# Mutations in a minibinder against a lipocalin-like protein

The target was a lipocalin-like domain-containing protein from Caldilineaceae.

Target sequence: MQIQPIVGAWHVAIKIEGNAKGFDAIYTFYADGNFLDVNSLREANPGVWSETEDTYIATFWGFGFDMQGQTNAKAKVRLAIKMEDADHFTANGRTDVYDLAGRLIEHEFSGPVTLEGVRAKVESPLLDATS

Starting binder sequence: MKYRVEFKEEDGKWRLVITDLETGEVSEAPISKPESLSASGFRWVYNAYGEEALRALIRVYEEALAQ

In silico complex, binder last:
């Protein structure tokens, strides 16, 4: 059984070109090729990932909502991901946003993105006991 | 006020523009029009720039809706 290095959960910092501030996410790459983004701006954006010859690629989707709570857009995020070491990755990609008729639109989260990921590790809640 | 928040239009293209008045740093994001700013866009401004910036954004957004 071959476990790909990208498999697992990651703390992710996201920067959108042109914005001085970014936002955070938690990514999970599942061994079966499924992907989940939970970010600080929306709850969940599912997708898929694959190994390429020398990198990983991921594509995931989320819905956009107006201020009335009505769905009015669909975003597609495409990433090219490079492992820097076992516990760090970088990625470049882009977000494209579409209205519900499938037409590309201008949107505040559209455009080029860069990411940095740090692997999430299991943490014990127990203090060191005596021996 | 620590941040200026504006909707700017040039040649039919709209942007949300946030200026840090202490450093001069500018953040820009494309939008179709001011009325199209998403719920997540409001949350991002609050998370990244704080409550005063959010209040400023709400003010300019409501002004745009009144047009």
């Amino acid at each position: 059984m071959q476990i790909q290095p990208i498999v697992g959960a990651w703390h992710v910092a996201i920067k959108i070109e042109g914005n001085a501030k970014g936002f955070d996410a938690i990514y999970t790459f599942y061994a079966d090729g499924n992907f989940l983004d939970v970010n600080s701006l929306r709850e969940a954006n599912p997708g898929v990932w694959s190994e390429t010859e020398d990198t990983y690629i991921a594509t995931f989707w989320g819905f956009g909502f107006d201020m009335q709570g009505q769905t009015n857009a669909k975003a597609k995020v495409r990433l090219a991901i490079k492992m820097e070491d076992a516990d760090h990755f970088t990625a470049n990609g882009r977000t494209d946003v579409y209205d519900l008729a499938g037409r590309l639109i201008e949107h505040e989260f559209s455009g080029p993105v860069t990411l940095e990921g740090v692997r999430a590790k299991v943490e014990s809640p127990l203090l060191d006991a005596t021996s | 006020m620590k941040y200026r928040v504006e909707f700017k239009e040039e040649d039919g293209k709209w942007r949300l523009v946030i200026t840090d008045l202490e450093t001069g740093e500018v953040s820009e994001a494309p939008i179709s029009k001011p009325e199209s700013l998403s719920a997540s866009g409001f949350r991002w401004v609050y998370n990244a720039y704080g409550e005063e910036a959010l209040r400023a954004l709400i003010r300019v957004y409501e002004e745009a809706l009144a047009q």

All structures and binding effects were predicted rather than measured, and could be mistaken.

## Step 1: V26A + S27R + S32T

As a result of V26A + S27R + S32T, predicted affinity fell sharply. In the binder's third strand, V26 had grazed target G18, while S27 had lain against target N19 and A20 and hydrogen-bonded to the A20 backbone. Loop residue S32 had bonded to the target's E106 backbone. The variant could not be placed reliably, leaving the cause unresolved. The starting design remained the template, the best design so far.

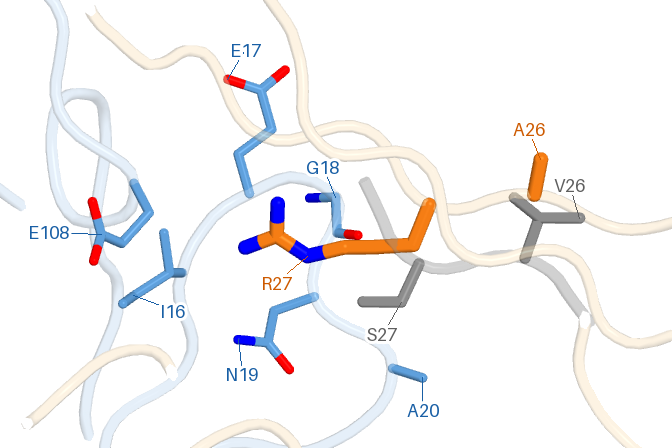
S27R and V26A near target G18, N19 and A20, with old side chains gray, new ones orange and target residues blue. These views use one predicted model apiece and draw its polar contacts as dashes; some don't hold up in repeat predictions, and the text doesn't count them.

## Step 2: I31V + F42H

I31V + F42H counted as a loss for predicted binding and was dropped. Binder loop residue I31 had rested against target E108, whereas the shorter valine only brushed E106 and E108. In the first helix, H42 kept the contact F42 had made with target M67. Looser loop packing or a more polar neighbor for methionine could have outweighed a new bond from the binder's G41 backbone to target E108.

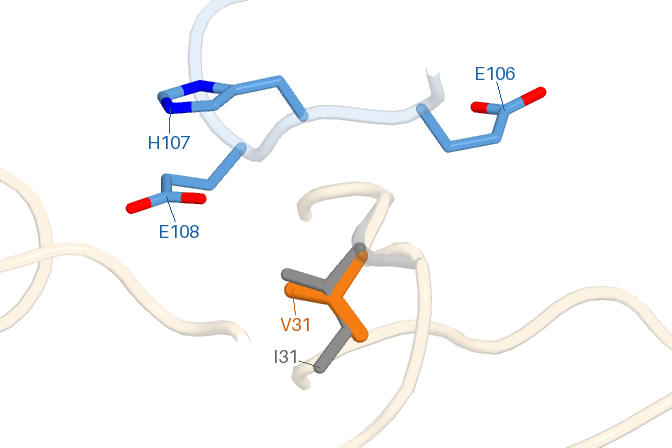
I31V beside target E106, H107 and E108.

## Step 3: E28R + R43V

The E28R + R43V form was predicted to grip the target more tightly and became the template. Binder loop position 28 kept its backbone hydrogen bond with target G18, and helix position 43 still touched target L41, a natural partner for nonpolar valine. Elsewhere, binder K13 gained a salt bridge with target E106, and W44 bonded to the target's G22 backbone. Binder S40 traded a hydrogen bond to the target's L41 backbone for one to E43. Neither mutation could be credited alone.

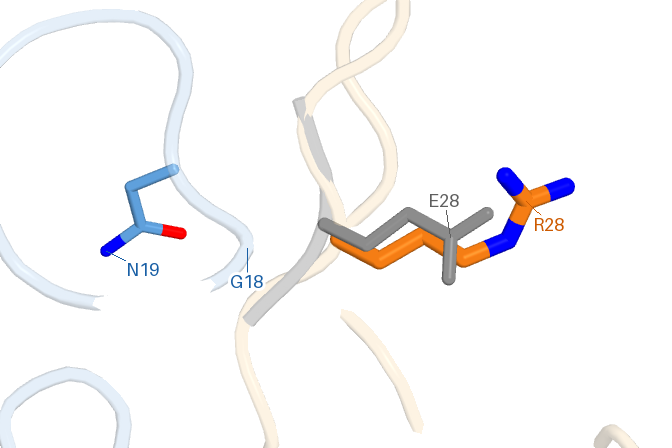
E28R beside target G18 and N19.

## Step 4: A29P

Bearing A29P, the binder was predicted to bind more strongly, and the mutation was carried forward. Alanine in this loop had touched target E108, while proline reached both E108 and N19. Its ring probably added contact surface and stiffened the backbone between binder residues 28 and 30, which bonded to separate target loops.

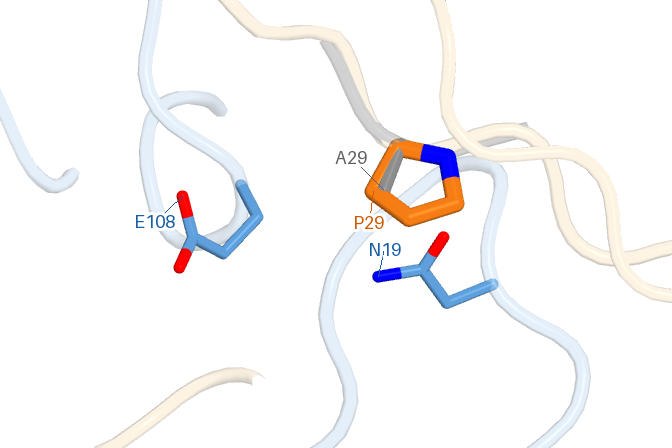
A29P with target N19 and E108.

## Step 5: S27M + S38D

Carrying S27M + S38D, the binder was predicted to be far weaker than the template, which was retained. The model gave no dependable binding position. Binder S27 had fitted against target N19 and the A20 backbone, and loop residue S38 had hydrogen-bonded to target E108 through both backbone and side chain. Methionine lacks serine's hydroxyl, and aspartate would put a negative charge beside that glutamate, so either mutation could have been responsible.

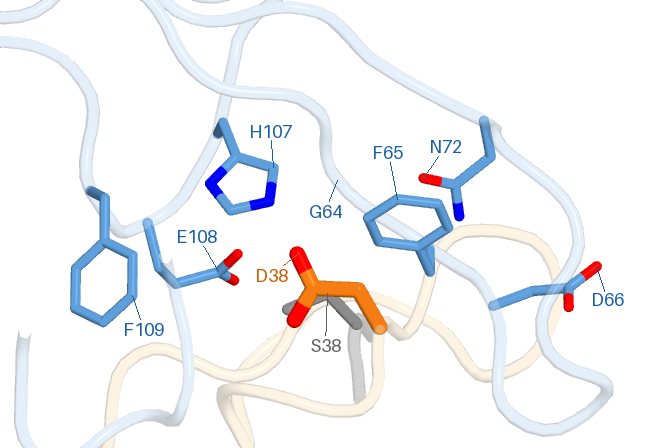
S38D near target F65, H107, E108 and F109.

## Step 6: S38A

Against the target, S38A made for a much worse predicted binder and was rejected. Alanine kept the backbone bond to target E108 but could not make the side-chain bond. The binder also lost the K13 salt bridge and the P30 backbone bond with target E108, while other loop contacts shifted. The serine hydroxyl therefore appeared to help position the whole loop.

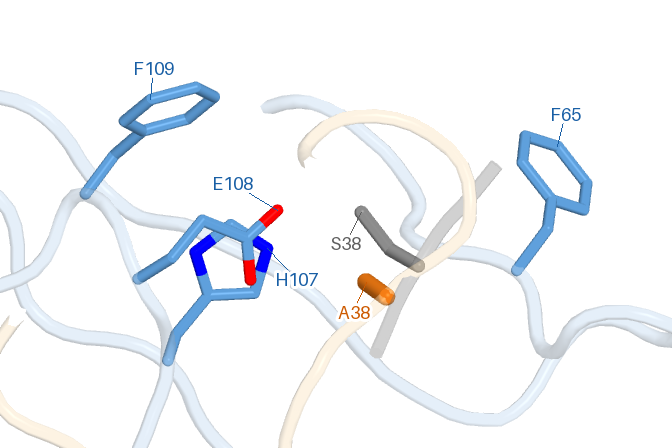
S38A near target F65, H107, E108 and F109.

## Step 7: A39E + G41T + F42V

With A39E + G41T + F42V, computed affinity increased, and this variant became the template. All three sat in the binder's first helix. E39 kept alanine's backbone bond with target F65 and added packing against that residue. G41 had only skimmed target E108 and F109, whereas threonine, with its hydroxyl and methyl groups, both hydrogen-bonded to E108 and nestled against it. V42 preserved the contact with target M67, and binder L37 switched from target E108 to M67. The individual contributions were not separated.

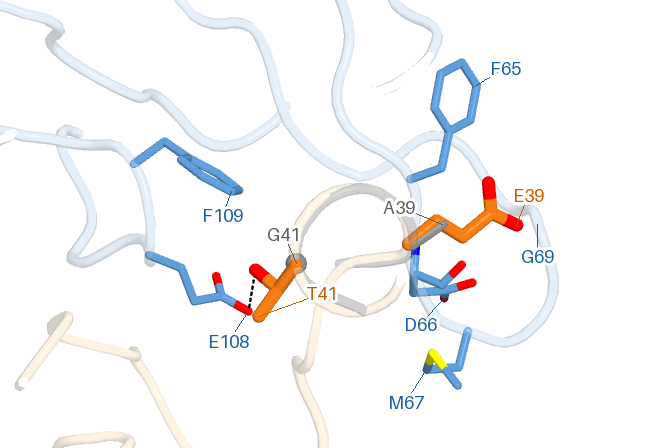
A39E and G41T near target F65, M67, E108 and F109.

## Step 8: P30N + E39K + I58M

P30N + E39K + I58M was a heavy loss for predicted binding, and the template stood. Binder N30 kept proline's contacts and added a hydrogen bond to target E106. K39 extended its contacts from target F65 to D66 and M67, and second-helix M58 met target M67 more fully than isoleucine had. These gains did not explain the result. Loss of the bond from the binder's S38 backbone to target E108, or of proline's rigidity, may have mattered more.

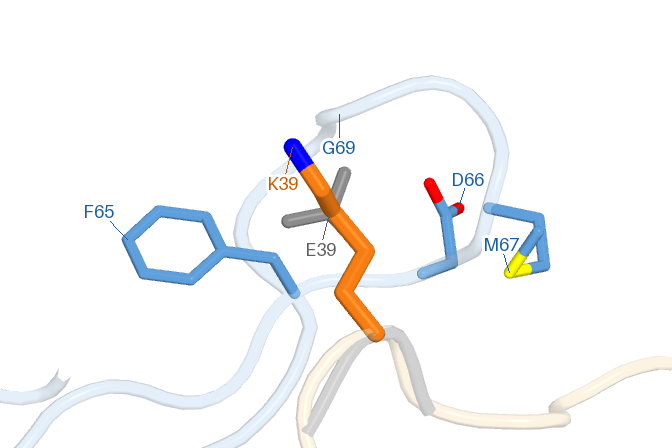
E39K beside target F65, D66 and M67.

## Step 9: I31F

The I31F form had a far weaker predicted grip and was discarded. Phenylalanine still lay against target E108, as isoleucine had, but binder P30 lost contact with target E106, and S38 lost its side-chain bond to E108. The bulkier ring probably disturbed its neighbors in the loop.

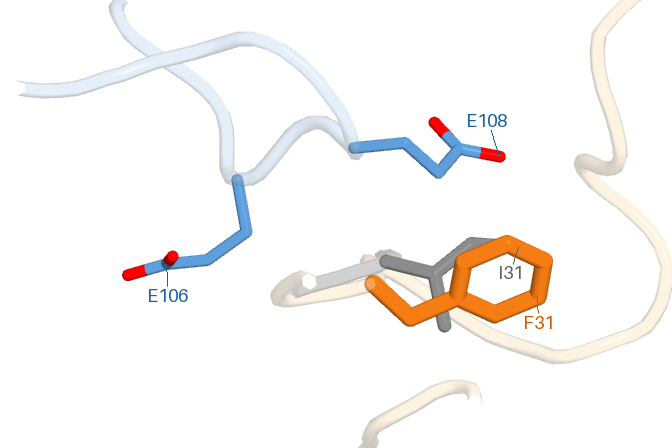
I31F beside target E106 and E108.

## Step 10: P30G + L37A + A48Y

Bearing P30G + L37A + A48Y, the binder was expected to bind much less strongly, so the template was kept. In the helix, Y48 retained alanine's contact with target K21, reached F23, and hydrogen-bonded to target D24 and S40. In the loop, however, G30 lost proline's packing against target E106, A37 made only glancing contact with target M67, and binder S32 lost its bonds to E106. Trimming the loop plausibly cost more than tyrosine supplied.

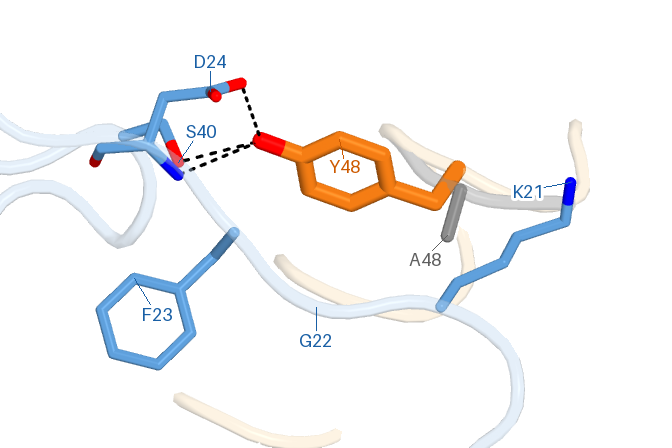
A48Y near target K21, F23, D24 and S40.

## Step 11: E25L + S27Q

Carrying E25L + S27Q, the binder was modelled as much weaker than the template and was set aside. Both strand positions had contacted target A20, with S27 bonding to its backbone, but the variant found no convincing placement. Larger residues at binder position 27 had coincided with the same result in steps 1 and 5. This suggested a need for a small side chain there, although other mutations were present each time.

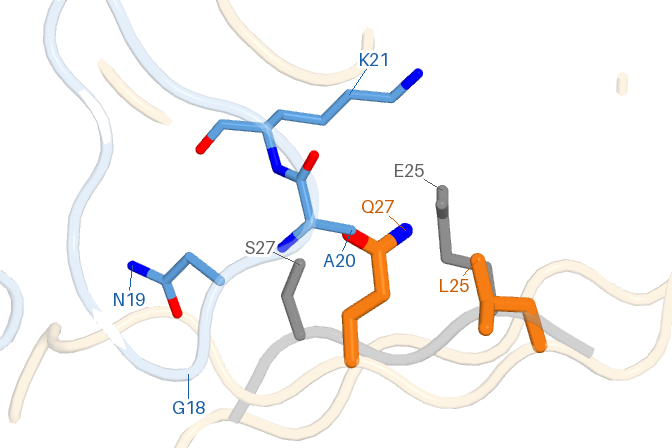
S27Q and E25L near target N19, A20 and K21, with the variant laid onto the template's pose.

## Step 12: P30I + I31A + E39K

P30I + I31A + E39K made for a far poorer predicted binder and was not kept. Binder I30 still touched target E106 but lost proline's backbone bond with E108. A31 maintained contact with target E108, and K39 with F65. Binder P29 came away from target E108, and S32 no longer bonded to E106. The damage lay mainly along the loop, although a contribution from E39K could not be excluded.

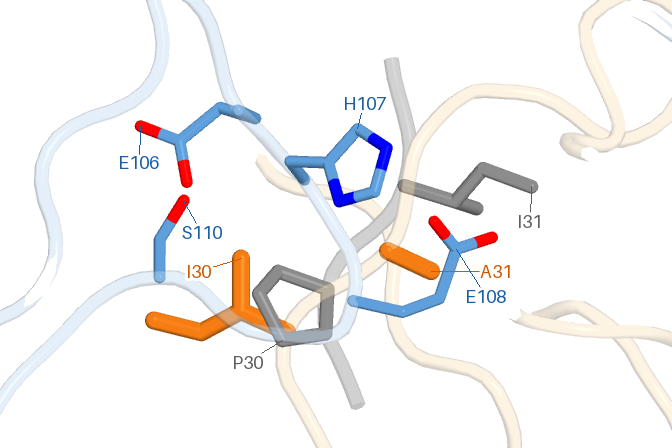
P30I and I31A near target E106, H107, E108 and S110.

## Step 13: E25W + S36H

As a result of E25W + S36H, predicted affinity dropped steeply, and the template was unchanged. Despite its size, tryptophan made less contact with target A20 than binder E25 had. Loop residue S36 had lightly touched target E108, while histidine found no consistent partner. Binder S27 lost contact with target N19, and S32 and S38 each lost hydrogen bonding, suggesting that the added bulk unsettled the fit.

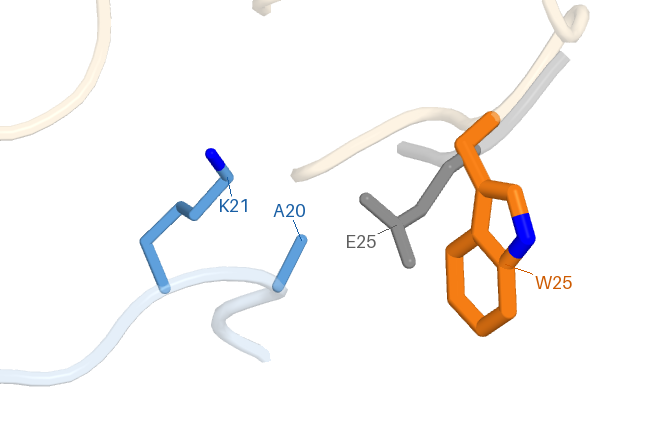
E25W beside target A20 and K21.

## Step 14: R28I + T41G

R28I + T41G ranked as a large loss for predicted binding and was rejected. Binder I28 replaced arginine's backbone bond to target G18 with one to N19. Glycine at helix position 41 gave up both the hydrogen bond and the packing that threonine had offered target E108. Binder I31 and S40 also lost contact with target E108 and F109, respectively. Either mutation could have loosened the interface.

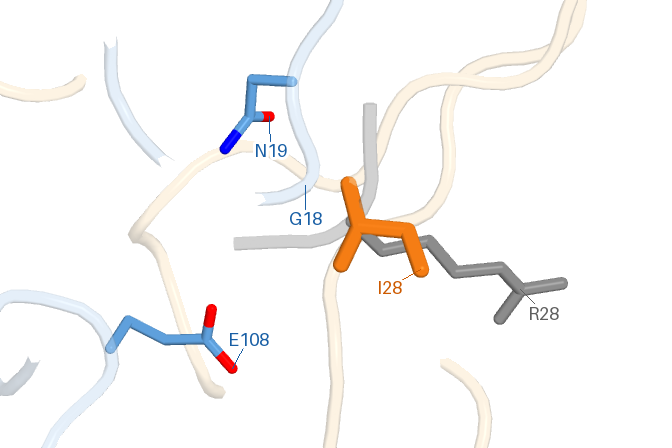
R28I near target G18, N19 and E108.

## Step 15: R28I

The form with R28I alone was predicted to grip far less tightly and was also dropped. Without the backbone bond, binder I28 merely grazed target G18 and N19, and P30 and S32 lost interactions with target E106. Glutamate and arginine had both supported the G18 bond, so isoleucine's branching close to the backbone may have disfavored the required loop shape. This mutation alone could have accounted for the loss in step 14.

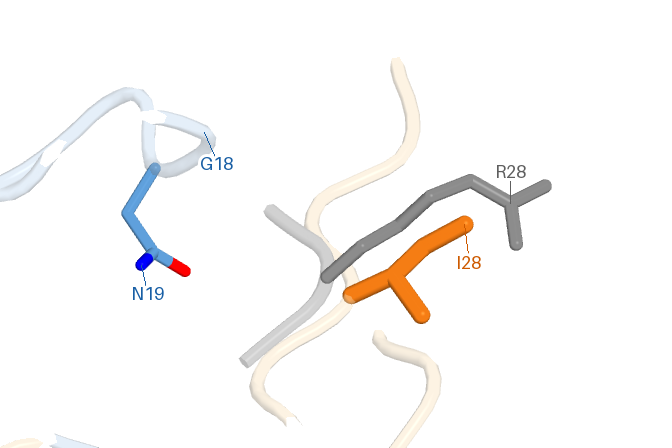
R28I beside target G18 and N19.

## Step 16: K13E + E39Q

Bearing K13E + E39Q, the binder was predicted to bind less strongly, and the template was retained. In the binder's second strand, K13E replaced the salt bridge to target E106 with neighboring negative charges. Q39 kept the contacts with target F65 and added a hydrogen bond to the D66 backbone, while binder S32 lost a bond to target E106. Repulsion was the likelier cause, though it was not tested alone.

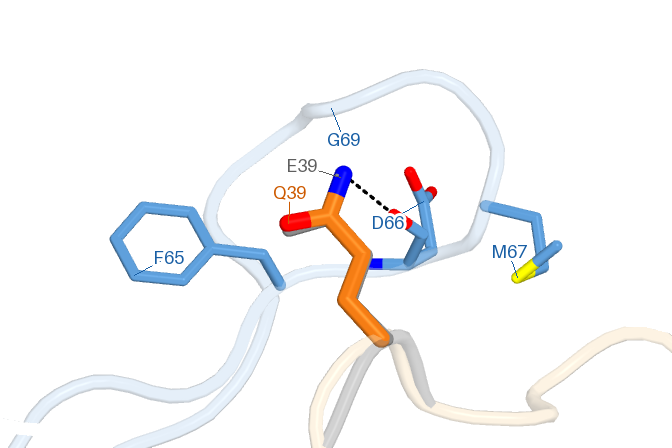
E39Q beside target F65, D66 and M67.

## The final design

The best design came from step 7 and carried E28R + A29P + A39E + G41T + F42V + R43V. Its predicted binding was far better than that of the starting design, and its interface was modelled with confidence.

Final binder sequence: MKYRVEFKEEDGKWRLVITDLETGEVSRPPISKPESLSESTVVWVYNAYGEEALRALIRVYEEALAQ

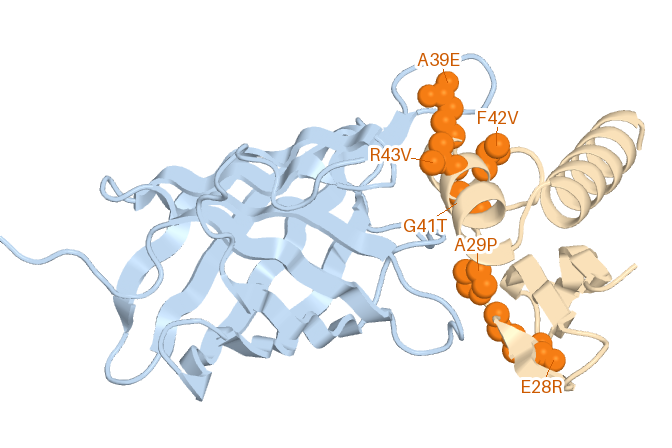
The whole final complex, with the target pale blue, the binder pale orange and side chains that differ from the start as orange spheres.

## What the predictions favored

The predictions favored a binder built around target E108 and E106. Binder S38 and T41 offered E108 small hydroxyl-bearing side chains, with the clearest evidence for S38, and K13 gave E106 a positive partner. Prolines at binder positions 29 and 30 and a medium-sized aliphatic residue at 31 lined this target loop, while P30 and S32 bonded to its backbone.

Along target G18 to K21, the favored binder had a small polar residue at 27 and a long side chain at 28, unbranched near the backbone, that preserved the G18 bond. Binder L37, V42 and Y61 gave target M67 hydrophobic partners, and E39 lay against target F65. Binder V43 and W44 covered target L41, with the tryptophan also reaching N19, K21 and F109.

The predictions argued most directly against removing the binder's S38 hydroxyl, placing phenylalanine at 31 or placing isoleucine at 28. Combined mutations also cautioned against enlarging residue 27, replacing P30, shrinking I31 and putting acidic residues beside target E106 or E108. Extra contacts did not rescue variants that lost the loop's existing hydrogen bonds.